# Nanobody variants against a bacterial Dabb family protein

Target, a bacterial Dabb family protein: MQLAPTFVRHIVIFKYKDGSSPEQIQRATDAFRALQEKIPGIRAFEHGINNSPEGKNLNFTHVYTLTFDDLAARDAYLPHPDHAQFGTLLQQLGIVEDVFVIDYLPAS

Starting nanobody, numbered sequentially along the chain: EVQLVESGGGVVQPGGSLRLSCAASGFILSYHRMAWYRQAAGIERELIASIIGYYITHYVDSVKGRFTISRDNSENTMYLQMNSLRAEDTGLYYCARGRGIGNDYGYWGQGTLVTVSS

The two are predicted to dock like this:
Amino acid sequence: MQLAPTFVRHIVIFKYKDGSSPEQIQRATDAFRALQEKIPGIRAFEHGINNSPEGKNLNFTHVYTLTFDDLAARDAYLPHPDHAQFGTLLQQLGIVEDVFVIDYLPAS
Amino acid sequence: EVQLVESGGGVVQPGGSLRLSCAASGFILSYHRMAWYRQAAGIERELIASIIGYYITHYVDSVKGRFTISRDNSENTMYLQMNSLRAEDTGLYYCARGRGIGNDYGYWGQGTLVTVSS
């Protein structure tokens, strides 16, 4: 694929609270996806449901992957006002129980 | 060296308020999940509030609506605002830093005493 070796993967995995409404989860997912249009340097967005069958998922079910152009783009994303606005939406919805985050540069 | 220093405890009447502080050194507080625990006499430490990132907070039911966890990244300090205090809130309050996901906390301060009495 055409991604340069300096691309940064940013993987965010949410554990949503028991009883959270599918509509609120969809609102959070849509808002996360929309960041790609609002914040420069996001080359790709991908969302998926963790379907691992081994009993090792710790109830972390919703995976959100951003690919940034480089480290500088990732670093600018973190304090960006639209990223902060997304965080405010998550706080208002109150549906996130826990989060696990992995950032890496693809290894050779 | 990782250090956590609690302050702000004291004696207060029922219905009163206190603000506890947890000053962190040796690490950047906002990079870690952080919590307040409370220990009453003869009871094991109880998780009462936690903060994960900027936007995920949790509270035990007995303090929900009365206590607010927050942090000030410029001061590398976490706070617990305690309002509408009750006698049952009396105890030694510890701040803690997480070791992993969930409620796994491994780094502790010395504690600050809160006494709620008439």
């Amino acid at each position: 694929m055409q991604l340069a070796p300096t691309f940064v993967r940013h993987i965010v995995i949410f554990k949503y609270k028991d009883g959270s409404s599918p509509e609120q989860i969809q609102r959070a997912t849509d808002a996360f996806r929309a960041l790609q249009e609002k914040i420069p340097g996001i080359r790709a967005f991908e969302h998926g449901i963790n379907n691992s069958p081994e009993g090792k998922n710790l109830n972390f079910t919703h995976v959100y992957t951003l690919t940034f152009d480089d480290l500088a783009a990732r670093d600018a994303y973190l304090p960006h006002p639209d990223h902060a606005q997304f965080g405010t939406l998550l706080q208002q919805l109150g549906i996130v129980e826990d989060v696990f985050v992995i950032d890496y540069l693809p290894a050779s | 060296e990782v250090q956590l220093v609690e302050s702000g405890g004291g004696v207060v009447q029922p219905g009163g308020s206190l603000r506890l502080s947890c000053a962190a050194s040796g690490f950047i507080l906002s990079y870690h999940r952080m919590a307040w625990y409370r220990q009453a006499a003869g009871i094991e430490r109880e998780l009462i509030a936690s903060i994960i990132g900027y936007y995920i907070t949790h509270y035990v039911d007995s303090v929900k609506g009365r206590f607010t966890i927050s942090r000030d990244n410029s001061e590398n300090t976490m706070y617990l605002q305690m309002n509408s205090l009750r006698a049952e809130d009396t105890g030694l309050y510890y701040c803690a830093r997480g070791r992993g996901i969930g409620n796994d906390y491994g780094y502790w301060g010395q504690g600050t005493l809160v006494t709620v009495s008439s």

All structures and binding outcomes described here were predicted by computation, and none was measured.

## 1. H58L

The H58L change was predicted to be detrimental to binding. H58, in the binder's CDR2, had rested against target strand residue E97 and hydrogen-bonded to its backbone. The variant could not be placed reliably, but leucine's side chain cannot form that bond, which may explain the loss. The starting nanobody remained the working design.

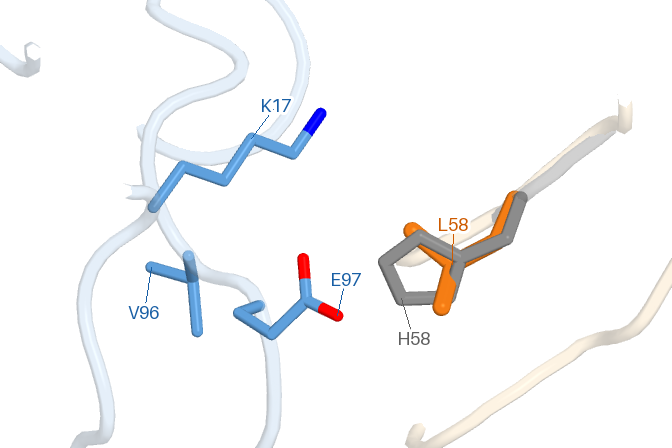
H58L overlaid on the earlier pose, with the old side chain gray, the new one orange and target K17, V96 and E97 blue. Here and below, any dashes link polar atoms that lie close in one sampled model; the description keeps to bonds found in a majority of the models.

## 2. Y31H and I56L

With Y31H and I56L, the nanobody was predicted to bind about as well as the working design. Neither residue at CDR1 position 31 touched the target consistently. In CDR2, I56 had contacted target V96 and V99, whereas leucine contacted V96 and D98. Binder Y54, Y55 and T57 gained contacts with target L78, H83 and Q91, respectively, without net benefit. Neither change was kept.

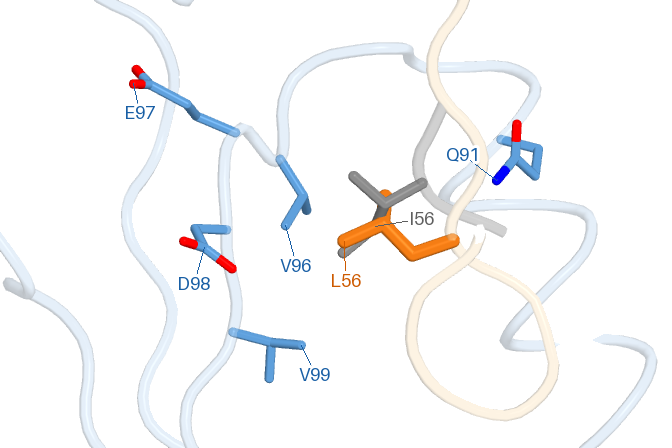
I56L beside target V96, D98 and V99.

## 3. I56H

For the I56H variant, predicted binding strength fell sharply. Isoleucine had lain against target V96 and V99, and a polar imidazole probably suited these greasy side chains poorly. No dependable pose was available to confirm this, and the change was dropped.

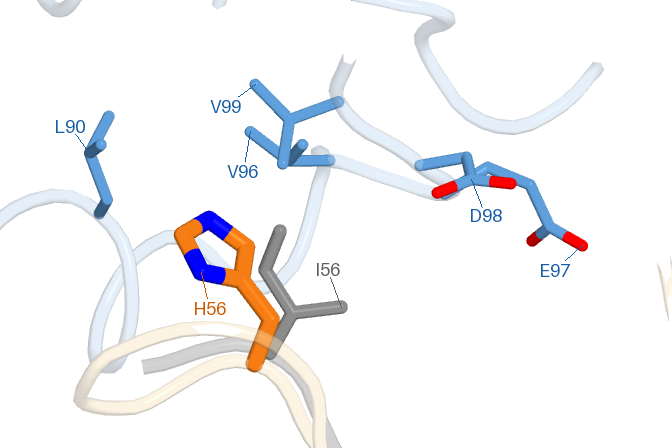
I56H superimposed on the earlier pose, near target L90, V96 and V99.

## 4. Y55K and H58R

Given Y55K and H58R, the binder was expected to bind far worse. Its Y55 had packed against target helix residues G87 and Q91, while its H58 held target E97. Two flexible, positively charged side chains may have been poor substitutes for these CDR2 rings, although their positions were uncertain and their effects inseparable. Both were discarded.

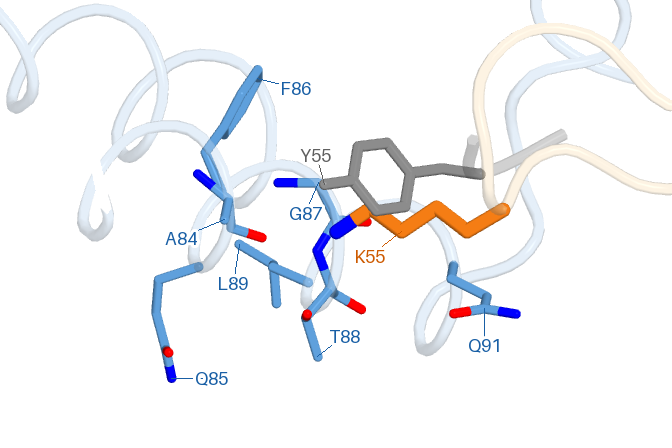
Y55K overlaid on the earlier pose, near target G87 and Q91.

## 5. R33L

The computed verdict on R33L was unfavorable. R33, in the binder's CDR1, had formed a salt bridge with target D98 and a hydrogen bond to the V99 backbone. Leucine's side chain can supply neither, a likely cause of the decline, though its own contacts were unresolved. Arginine was retained.

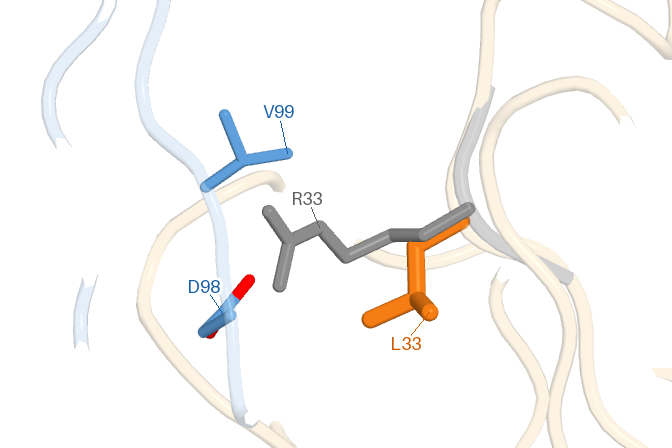
R33L placed on the earlier pose, beside target D98 and V99.

## 6. I52L

As a variant of the working design, I52L was a weaker predicted binder and was set aside. This CDR2 isoleucine had only grazed target E97, D98 and V99, and the variant gave no trustworthy pose. Such slight contacts did not explain the cost of so conservative a change.

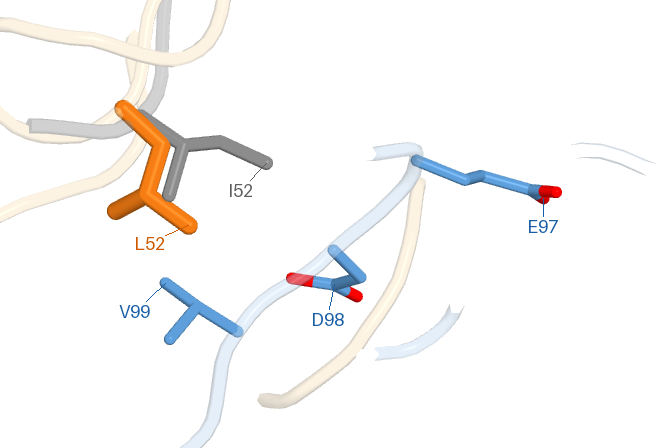
I52L next to target E97, D98 and V99.

## 7. I56L and I101G

For the design combining I56L and I101G, modelled binding weakened. Binder I56 had contacted target V96 and V99, and I101 in CDR3 had leaned on target loop residue F60. The new geometry was uncertain. Since I56L was tolerated in design 2, losing the hydrophobic side chain at 101 seemed the likelier cause, but it was not tested alone. Neither change was adopted.

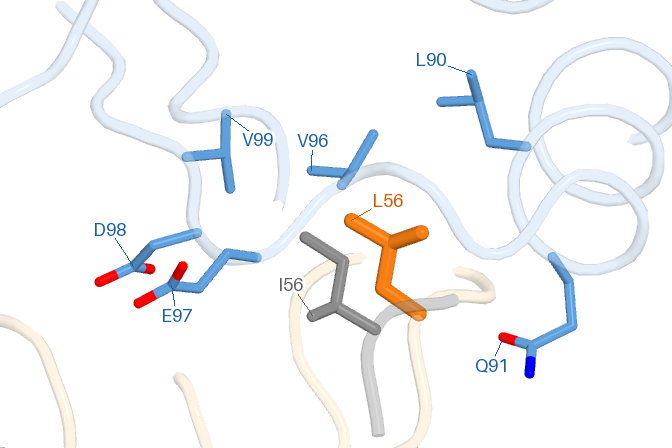
I56L among target L90, V96 and V99.

## 8. R33K and I56Y

With R33K and I56Y introduced, the binder was expected to bind much less well, and the pair was rejected. Lysine kept the positive charge but lacked the branched group with which arginine can engage target D98 and V99 together. Tyrosine may have been too bulky beside target V96 and V99. Without a reliable pose, both explanations remained tentative.

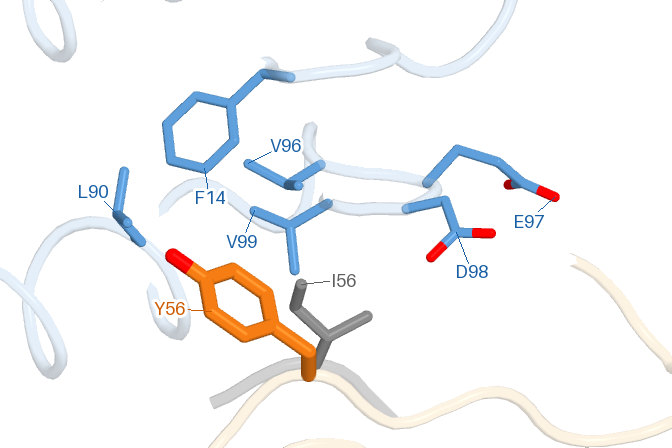
I56Y overlaid on the earlier pose, near target F14, L90, V96 and V99.

## 9. H58F and I101T

The pairing of H58F and I101T was computed to impair binding and was not kept. Phenylalanine preserved a ring but could not reproduce histidine's hydrogen bond to target E97, while threonine offered target F60 less nonpolar surface. Either could have mattered, and the variant's placement was unclear.

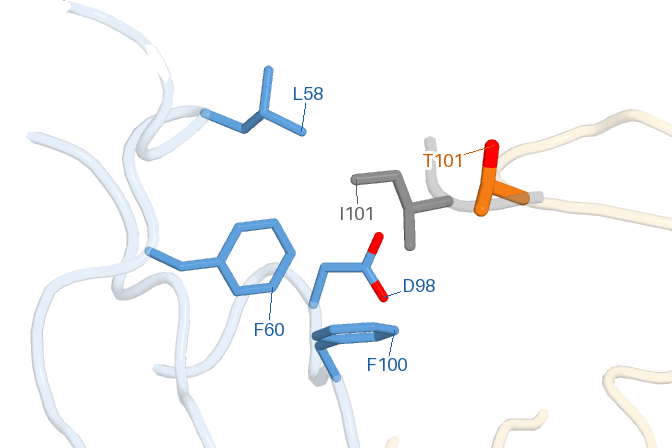
I101T near target L58, F60 and F100.

## 10. G53A and Y55G

Carrying G53A and Y55G, the nanobody was a stronger predicted binder than the working design. In CDR2, G53 had made no stable contact, whereas alanine's methyl group met target V99. Binder position 55 gave up its packing against target G87 and Q91 and now only brushed Q91.

The pose shifted: binder Y54 gained target F14 and F86, and binder I52 settled against target D98, while binder R33 and I56 lost their contacts with target V99. Better seating of Y54 among aromatic residues plausibly outweighed those losses, though neither change could be credited alone. Both entered the working design.

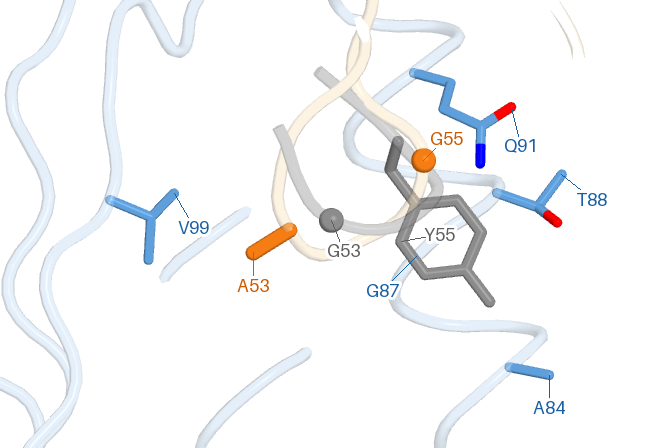
G53A and Y55G with target G87, Q91 and V99.

## 11. G102R

For the G102R variant, predicted binding strength grew. The CDR3 glycine had hydrogen-bonded to target D98 through its backbone, whereas arginine packed against D98 and formed a salt bridge. This pairing apparently outweighed the nearby like charge of target K15. Binder Y31 also gained target L78, while binder I56 and I101 lost target L90 and F60, respectively. The change was carried forward.

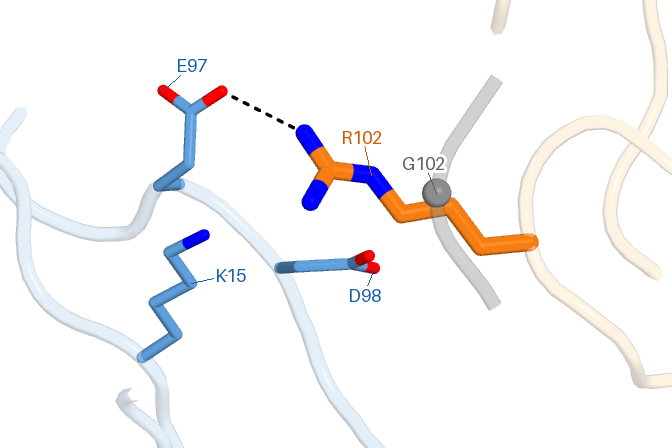
G102R beside target K15, E97 and D98.

## 12. Y54I and G55T

Given Y54I and G55T, the binder was expected to bind far more weakly. Its Y54 had spanned target strand residues V12, F14 and V99 and helix residues H83, F86, G87 and L90, with a backbone hydrogen bond to Q91. Isoleucine probably could not fill this space as the ring had, and threonine may have crowded a spot where glycine just reached target Q91. No dependable pose emerged, and neither change was kept.

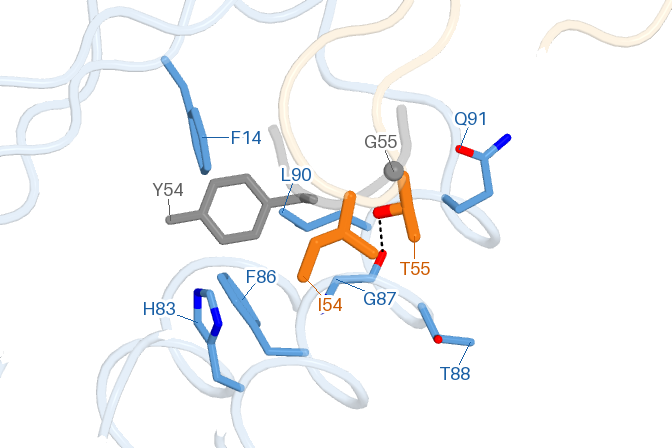
Y54I and G55T near target F14, H83, F86 and Q91.

## 13. Y31M

The prediction for Y31M was a loss of affinity. Binder Y31 had rested on target helix residue L78, whereas methionine made no lasting contact. The rigid ring seemed better able to maintain this packing than a flexible chain, and tyrosine stayed.

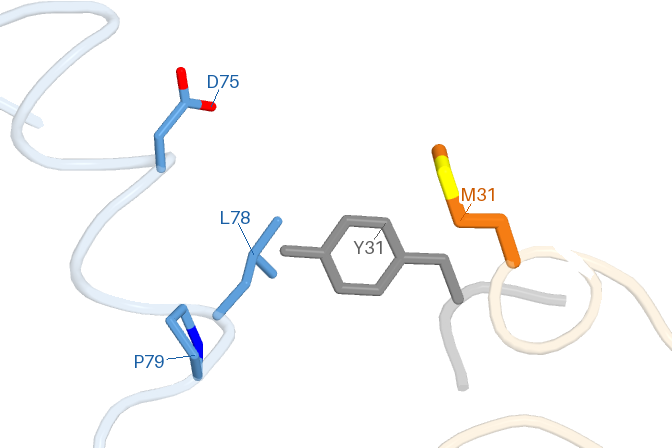
Y31M with target D75, L78 and P79.

## 14. I52R and G55Q

Relative to the working design, the I52R and G55Q variant was a much weaker predicted binder. Binder I52 had packed against target D98, and G55 had skimmed target Q91. Although arginine could in principle pair with D98, these longer side chains may not have fitted. The variant could not be positioned with confidence and was dropped.

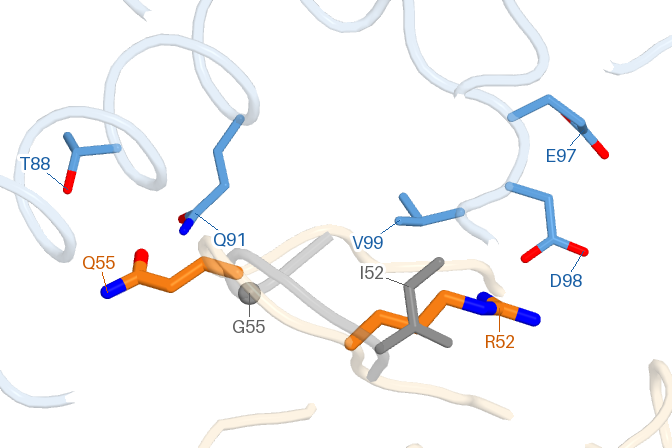
I52R and G55Q superimposed on the earlier pose, near target Q91 and D98.

## 15. Y54E and G55Y

For the Y54E and G55Y variant, computed binding strength declined. Glutamate lost the extensive packing of binder Y54 and only grazed target Q91. In a shifted pose, the restored Y55 reached target F14, L90, Q91 and V96, perhaps partly replacing the missing ring. Binder I56 gained target D98 and V99, but binder Y31 and A53 lost target L78 and V99, respectively. The working design was unchanged.

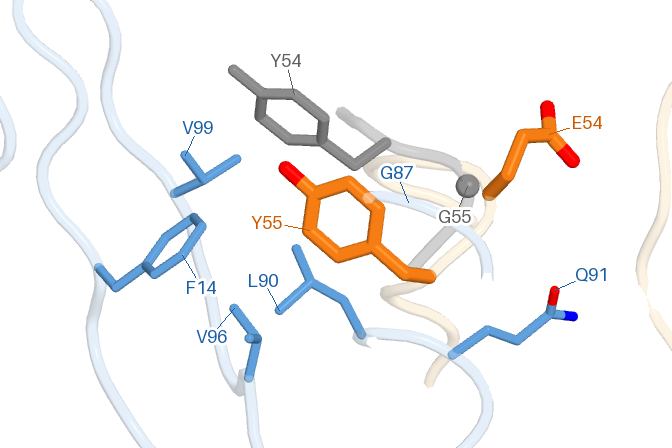
Y54E and G55Y near target F14, L90, Q91 and V96, with the old binder overlaid on the new pose.

## 16. T57P and R102G

With T57P and R102G, the binder was expected to bind better, and both changes were kept. In CDR2, T57 had lacked a steady contact, and proline only lightly touched target Q91. Binder G102 traded the salt bridge to target D98 for its earlier backbone hydrogen bond and removed the charge near target K15. Binder G55 gained a backbone hydrogen bond to target Q91, while binder I56 and I101 regained target L90 and F60.

This design differed from design 10 only by T57P, which pointed to a benefit from proline, possibly through stiffening CDR2. Whether the reversion at 102 also helped was unresolved.

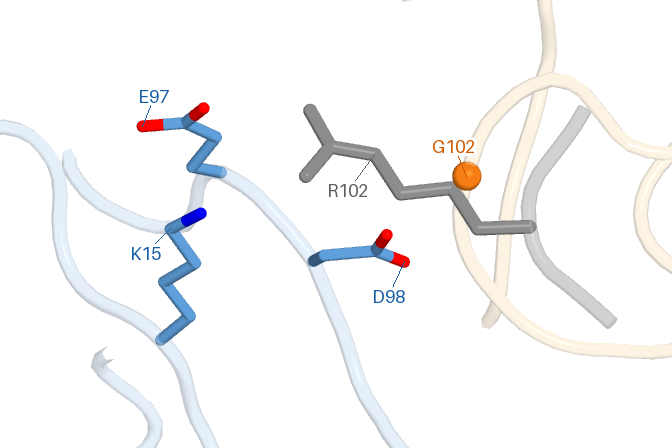
R102G beside target K15, E97 and D98.

## Final design and target preferences

Design 16 ranked best overall. It carried G53A, Y55G and T57P, had a confidently modelled interface and was predicted to bind far better than the starting nanobody.

Final sequence: EVQLVESGGGVVQPGGSLRLSCAASGFILSYHRMAWYRQAAGIERELIASIIAYGIPHYVDSVKGRFTISRDNSENTMYLQMNSLRAEDTGLYYCARGRGIGNDYGYWGQGTLVTVSS

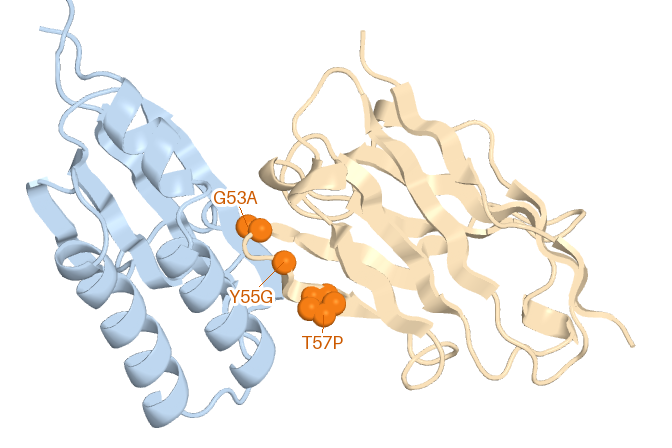
The final complex, with the target pale blue, the binder pale orange and side chains that differ from the start shown as orange spheres.

The predictions favored an interface centered on CDR2, with the aromatic ring of binder Y54 lying against the target's strand and helix residues around F14 and F86. Small neighbors, A53 and G55 together, and proline at 57 suited this arrangement. Isoleucines at binder positions 52 and 56 supplied packing, the first against target D98 and the second against L90 and V96.

Along the target's acidic strand, the predictions favored binder R33 for its salt bridge to D98 and binder H58 for its hydrogen bond to the E97 backbone. Binder position 102 could engage D98 with either glycine or arginine. Binder Y31 covered target L78, and binder I101 covered target F60 and F100.

The predictions disfavored leucine at binder positions 33, 52 or 58, histidine at 56 and methionine at 31. On the less direct evidence of paired changes, they also argued against removing the ring at 54, shrinking the side chain at 101, or placing long polar or charged side chains at 52 and 55.